Q: The target is a helicase-associated domain-containing protein from Glutamicibacter.

Target sequence: MTGWHVSRHPEWDMMYAAGLTVREIADRCHQIVATVHLHLQVREKYSPGLRATHEAALARRDPDRPTTSWRRRLDEVLTFHAINQRLPSSQGEVQERSLAQWVASQRTAYQQGKMAAAKIILLDQLPN

Starting minibinder: SNVSDEEILGLIALAMKAARAKIKAAGNKEHMALHKKTMKDLKGMTELPKKIQTAHNFLDEIN

The two are predicted to dock like this:
């Protein structure tokens, strides 16, 4: 049972779990993108594992695409910088240290030539 | 559990706006009237599950 009511579109749920994006599903099913998006966000609210299943499947399809989780981390760092006018420090509290470790790991991946081009472009928003 | 009520409400608003634009481009007066009634009904509702059901019923009807 995936929640307190039956899915209105179980076929969209299956496509999403297989790693198709909202836009791909909407295009394939001839639907307004926002209708599919609303449906799947409701399903994520009432089916706690669905987003994780989707992200894992999408990562297998397109390993160079930044995941939602990766983009969230970048947004957290950008928000920290906008507020504090500096990058997160390894000398900060737990939350700040976690962001600093994430930034350091991205720099290492870049220096080793292991970073996808899409991520390099997005990370250009950060100061050095 | 990670999707907030505010995120769902925002998506309802976005879906209703996109539907209105599509109905207007098609010139479907019957669907435009249904859109106006649905927006009025949604405005008067306080419970999120009922808002979701009402929006989805409309979106399926005009598809």
């Amino acid at each position: 049972m995936t929640g307190w009511h039956v899915s209105r579109h179980p076929e969209w749920d299956m496509m999403y779990a297989a790693g198709l994006t909202v836009r791909e599903i909407a295009d394939r099913c001839h639907q307004i993108v926002a209708t599919v998006h609303l449906h799947l966000q409701v399903r994520e609210k009432y089916s706690p594992g669905l987003r994780a299943t989707h992200e894992a499947a999408l990562a297998r399809r397109d390993p160079d695409r930044p995941t939602t989780s990766w983009r969230r981390r970048l947004d957290e760092v950008l928000t920290f910088h906008a507020i504090n006018q500096r990058l997160p420090s390894s000398q900060g509290e737990v939350q700040e240290r976690s962001l600093a470790q994430w930034v350091a790991s991205q720099r290492t991946a870049y220096q080793q030539g292991k970073m996808a081009a899409a991520k390099i472009i997005l990370l250009d928003q950060l100061p050095n | 559990s990670n999707v907030s009520d505010e995120e769902i409400l925002g998506l309802i608003a976005l879906a209703m706006k996109a539907a209105r634009a599509k109905i207007k481009a098609a010139g479907n007066k019957e669907h435009m009237a249904l859109h106006k009634k649905t927006m009025k009904d949604l405005k008067g509702m306080t419970e999120l599950p009922k808002k979701i059901q009402t929006a989805h019923n409309f979106l399926d009807e005009i598809n």

All structures and binding outcomes here are computational predictions, and none has been measured. What happens with the binder substitutions A13→E and N57→D?

A: They are predicted to improve binding greatly. N57, in the binder's third helix, hydrogen-bonds to target R8, and D57 makes this a salt bridge. That charge pairing plausibly outweighs the loss of binder P49's contact with target W4. Position 13 has no steady contact either way, though its share cannot be separated. This mutant becomes the working design.

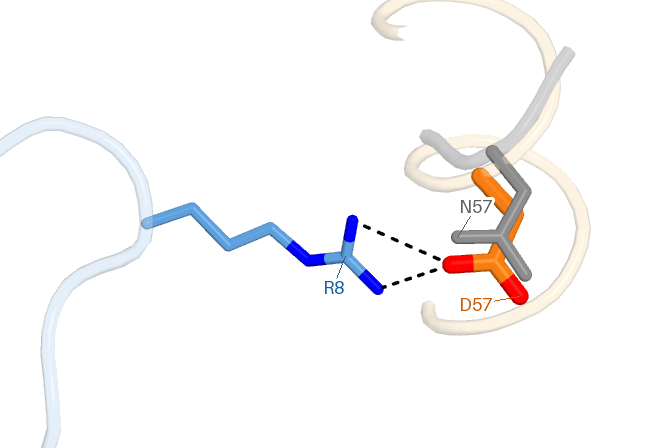
Binder N57→D beside target R8, with the old side chain gray, the new one orange and target residues blue. The close-ups each come from a single predicted structure, whose polar contacts are dashed; a bond that most other predictions lack is treated as absent in the text.

Q: What about L14→A with L59→R?

A: Expect a much weaker binder, with no reliable placement on the target. In the working design, first-helix L14 rests against target A34 and third-helix L59 against target T35. Alanine offers less nonpolar surface and arginine brings a long, charged side chain, so either could spoil the fit. Neither is kept.

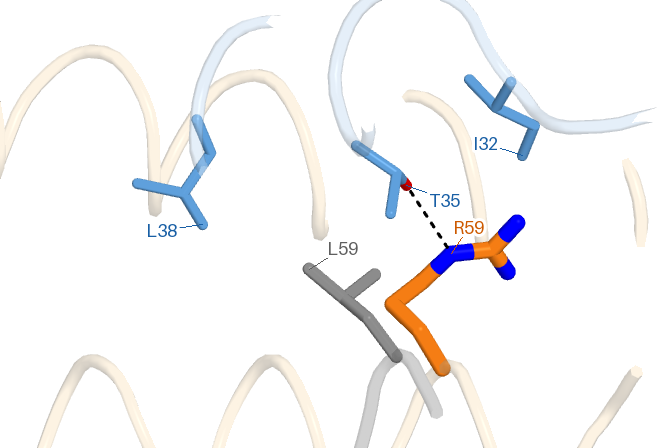
Binder L59→R with target I32, T35 and L38.

Q: And A25→K with H56→F?

A: This pair is predicted to improve binding. H56, in the third helix, lies against target R8 and L38; F56 keeps both and also reaches W4, H39 and V42. Binder E7 gains a hydrogen bond to target Q41, and binder I52 now meets target Y46. Position 25 stays clear of the interface, so the likelier cause is a larger, nonpolar ring filling a partly hydrophobic site. Both substitutions join the working design.

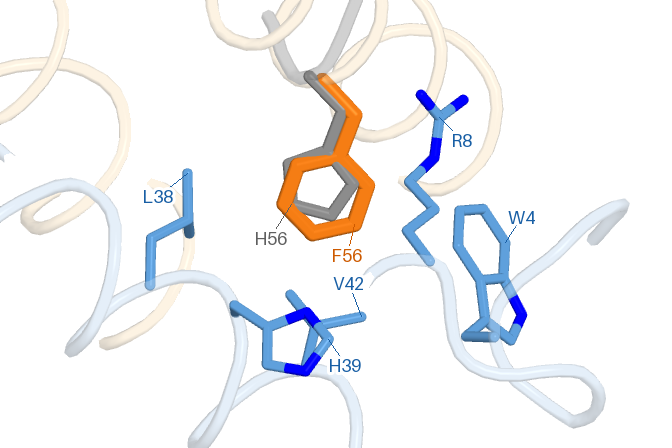
Binder H56→F among target W4, R8, L38, H39 and V42.

Q: How does V3→A with L59→E fare?

A: It is predicted to impair binding severely, leaving no dependable pose. V3, in the binder's opening loop, nestles against target Q41, E44 and K45, and its backbone hydrogen-bonds to K45. Alanine would cover less of that patch, while glutamate puts a charge where L59 meets target T35. Both changes may cost packing, and the working design stands.

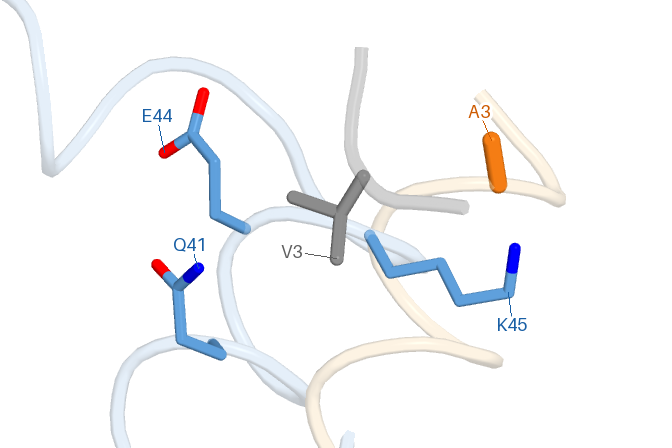
Binder V3→A, overlaid on the earlier design's pose, with target Q41, E44 and K45.

Q: What do L11→A and K43→D do?

A: Predicted binding is about unchanged. First-helix L11 touches target H37, L38 and Q41, whereas A11 reaches only L38, which binder A15 now also touches. Second-helix position 43 has no steady contact before or after. Binder E7, I52 and F56 lose target Q41, Y46 and W4, respectively. The contacts don't explain why these losses cost so little, and the mutant is not adopted.

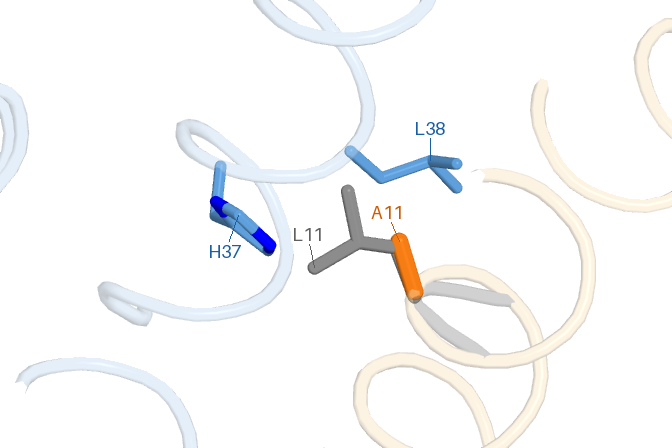
Binder L11→A near target H37 and L38, with the old binder overlaid on the new pose.

Q: And A18→E together with I52→F?

A: The mutant is expected to be a far weaker binder. Third-helix I52 fits against target W4, V42 and Y46, but F52 holds no steady contact. First-helix E18 leans on target I32, which alanine only grazed. The binder shifts, losing V3's packing on target E44 and K45 and E7's bond to target Q41. The rigid ring may not fit where isoleucine does, although a charge beside nonpolar I32 could also hurt. Both are dropped.

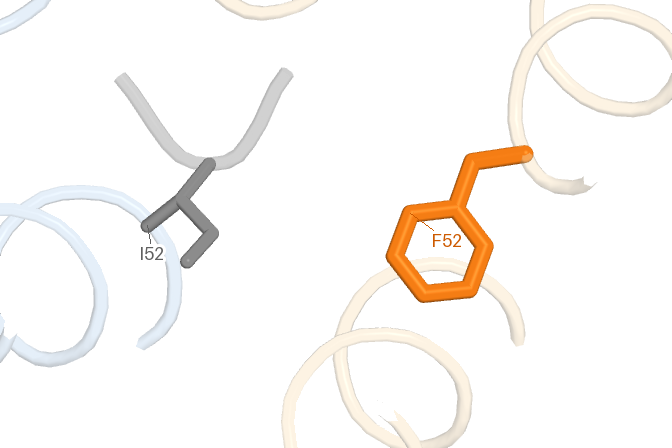
Binder I52→F, with the old binder overlaid on the new pose and no target residue near enough to draw.

Q: What comes of D5→W with F56→E?

A: Binding is predicted to be badly impaired, and no convincing complex emerges. First-helix D5 forms a salt bridge with target K45 that tryptophan cannot make. Glutamate at 56 could in principle pair with target R8, but probably serves the nonpolar W4, L38 and V42 around it poorly. The working design stays.

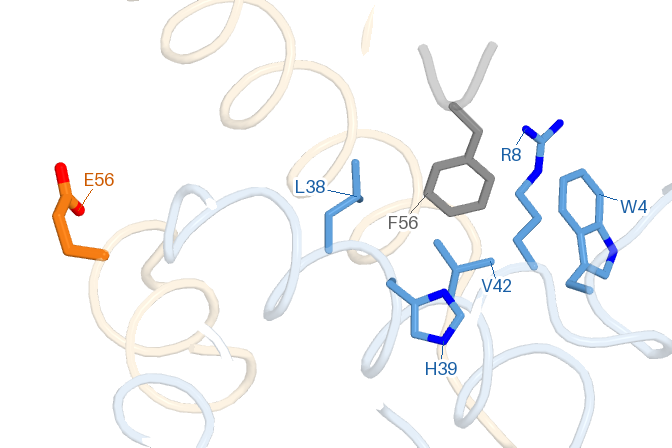
Binder F56→E, overlaid on the earlier design's pose, with target W4, R8, L38, H39 and V42.

Q: How about I8→H and D57→Y?

A: A much weaker binder is expected, its position on the target uncertain. First-helix I8 sits against target Q41 and V42, where a polar histidine ring may fit less well. Tyrosine at 57 gives up the charge that pairs with target R8. Either could be responsible, and neither is retained.

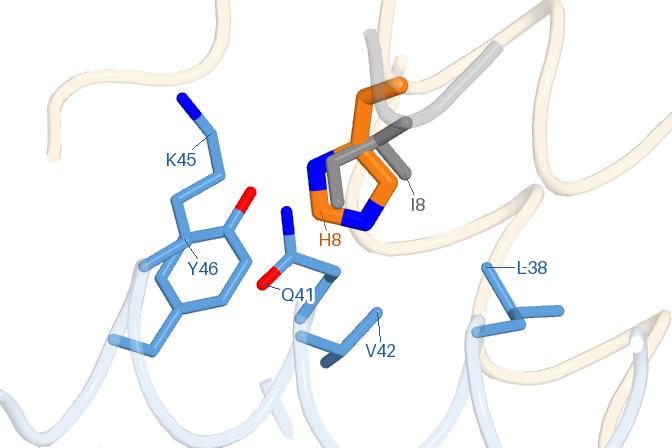
Binder I8→H, overlaid on the earlier design's pose, with target L38, Q41, V42, K45 and Y46.

Q: What if D57→K is combined with D60→Q?

A: That is predicted to impair binding sharply, with no trustworthy pose. Both third-helix aspartates form salt bridges with target R8, and D60 also hydrogen-bonds to target H9. The mutant neutralizes one charge and reverses the other, so attraction to the arginine probably gives way to repulsion. The aspartates stay.

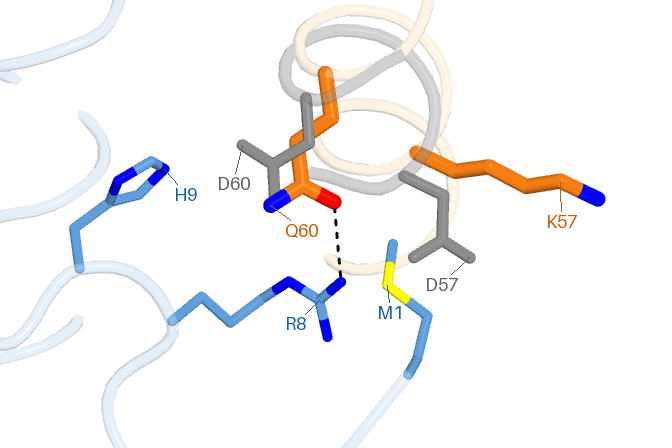
Binder D57→K and D60→Q with target M1, R8 and H9.

Q: And D5→S with F56→W?

A: This is expected to be a considerably weaker binder. S5 only brushes target K45, without the salt bridge. W56 still meets target W4, R8, L38 and V42 but loses H39, while binder E7 and I52 part from target Q41 and Y46. Tryptophan may be too bulky to seat as phenylalanine does, though the missing charge could matter as much. The pair is set aside.

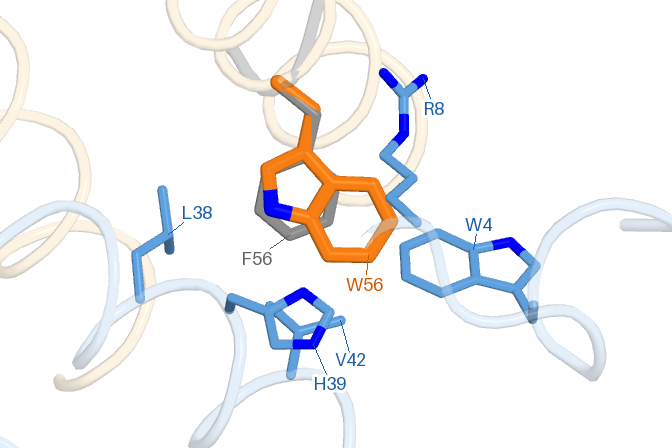
Binder F56→W among target W4, R8, L38, H39 and V42.

Q: What is the effect of D5→G and A19→G?

A: The two are predicted to impair binding heavily. G5 gives up the salt bridge and hardly reaches target K45, while position 19 just skims target I32 before and after. The binder moves, separating its V3, E7 and I52 from target E44, Q41 and Y46, respectively. Glycine favors helices poorly, so a loosened first helix may compound the lost charge. Neither goes forward.

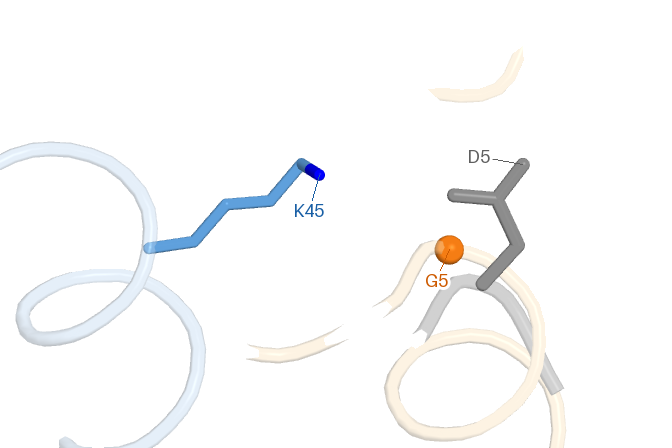
Binder D5→G beside target K45.

Q: How does V3→A do alongside E7→Q?

A: A weaker binder is expected. A3 keeps the backbone hydrogen bond to target K45 but loses valine's packing on Q41, E44 and K45. First-helix Q7 drops the hydrogen bond to target Q41, and binder I52 leaves target Y46. Binder S1 gains a backbone hydrogen bond to target R51 and binder N2 settles against target K45, apparently without making up the difference. The working design is unchanged.

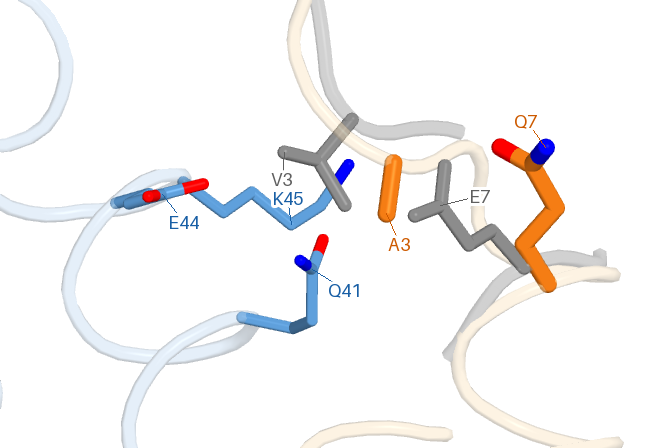
Binder V3→A and E7→Q with target Q41, E44 and K45.

Q: What about V3→L with Q53→M?

A: The prediction is for greatly impaired binding. L3 retains target Q41 and the backbone bond to K45, but no longer packs against E44 or K45. Third-helix M53 rests on target W4, where glutamine only grazed T2, W4 and R8. Binder E7 and I52 again lose target Q41 and Y46. Valine's compact shape may matter more than hydrophobicity alone, though methionine could share the blame. Both are discarded.

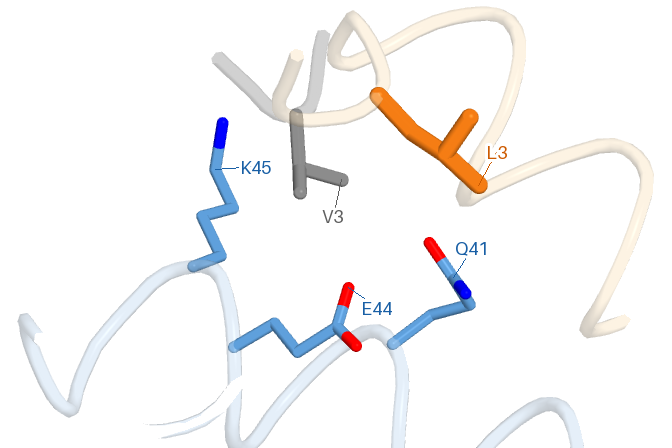
Binder V3→L with target Q41, E44 and K45.

Q: And L11→M with D60→N?

A: Expect a far weaker binder, lacking a settled pose. Methionine is a more flexible stand-in for L11 against target H37, L38 and Q41. Asparagine resembles D60 in shape and could still hydrogen-bond to target H9, but cannot form the salt bridge with target R8. Since position 11 tolerated alanine in another pairing, the lost charge is the likelier culprit. The mutant is not kept.

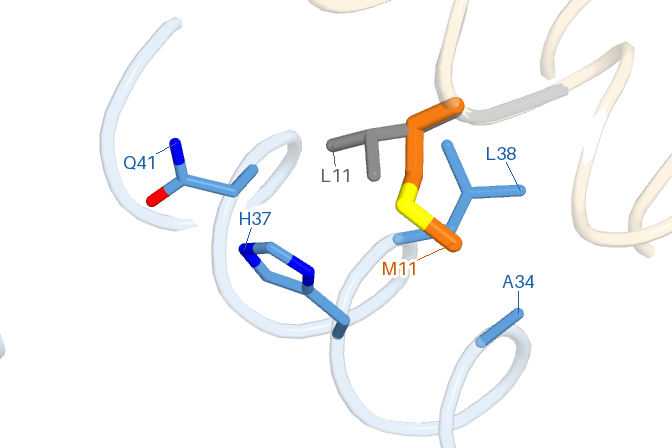
Binder L11→M, overlaid on the earlier design's pose, with target A34, H37, L38 and Q41.

Q: What follows from V3→D and N63→T?

A: They are predicted to impair binding. D3 holds none of valine's contacts, even with positive target K45 available. At the binder's tail, T63 scarcely reaches target Q31, to which N63 hydrogen-bonds. Binder I52 loses target Y46, while new contacts appear away from the main site: binder L14 with target E76 and T79, and binder A18 with target I83. Both ends of the binder seem less well held, and the working design remains.

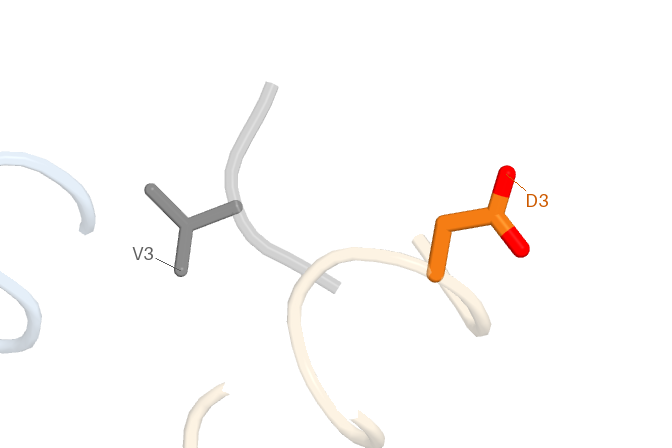
Binder V3→D, with the old binder overlaid on the new pose and no target residue near enough to draw.

Q: How do I8→L and I52→A fare?

A: The result is expected to be a much weaker binder. L8 only brushes target L38 and V42, where isoleucine packed against Q41 and V42. A52 keeps target W4 but loses V42 and Y46. Binder F56 gains a backbone hydrogen bond to target R8, yet binder V3, E7 and L11 lose target E44, Q41 and L38, respectively. The isoleucines probably work together to cover target V42, and both stay.

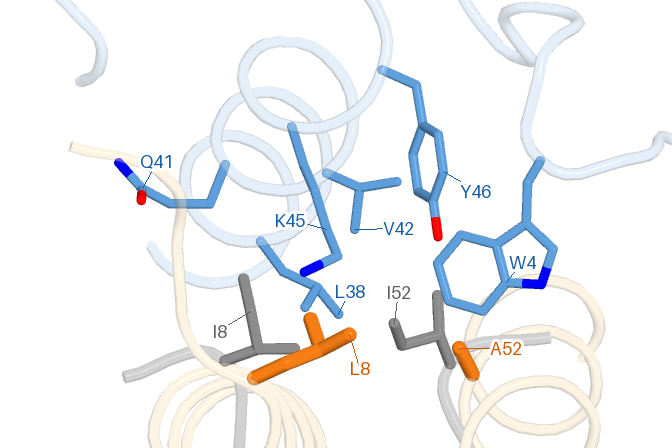
Binder I8→L and I52→A with target W4, L38, Q41, V42, K45 and Y46.

Q: And Q53→D with F56→E?

A: Binding is predicted to be severely impaired, with no credible arrangement. Q53 only lightly touches target T2, W4 and R8, whereas F56 is packed among W4, R8, L38, H39 and V42. Extra negative charge near that arginine apparently cannot replace the ring's packing, so neither is adopted.

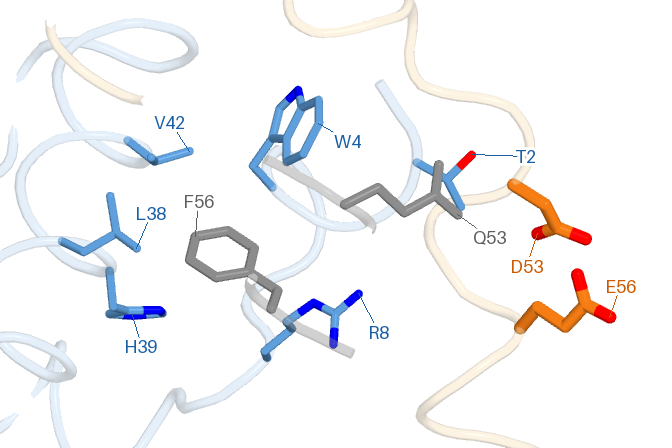
Binder Q53→D and F56→E, overlaid on the earlier design's pose, with target T2, W4, R8, L38, H39 and V42.

Q: Which design is best overall?

A: The working design carrying A13→E, A25→K, H56→F and N57→D. It has a confidently modelled interface and is expected to be a much stronger binder than the start.

Final sequence: SNVSDEEILGLIELAMKAARAKIKKAGNKEHMALHKKTMKDLKGMTELPKKIQTAFDFLDEIN

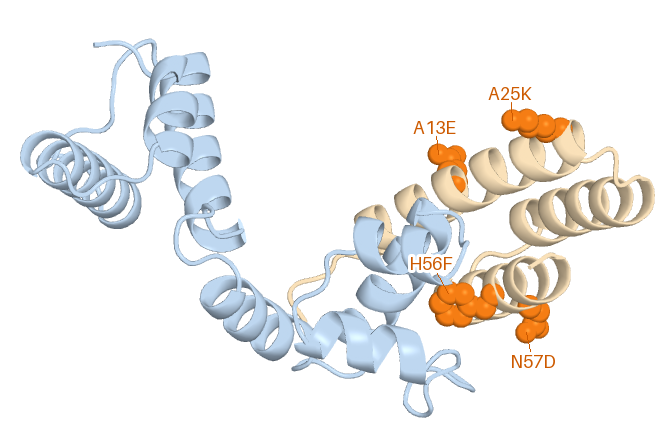
The whole final complex, with the target pale blue, the binder pale orange and the side chains that differ from the start as orange spheres.

Q: What does this target want from a binder?

A: The predictions favor nonpolar packing flanked by acidic side chains, though paired substitutions leave each position's share uncertain. On the binder, F56 fills the site around target W4, L38 and H39, I8 and I52 cover target V42, and L59 rests on target T35. Binder D57 and D60 pair with target R8, and binder D5 with target K45. A compact valine at binder position 3 suits target Q41, E44 and K45, with hydrogen bonds from binder E7 and N63 in support. Binder position 11 appears more forgiving.

The predictions argue against removing those aspartates, placing charges at 3, 56 or 59, enlarging the ring at 56, reshaping the side chains at 3, 8 or 52, or adding glycines to the first helix.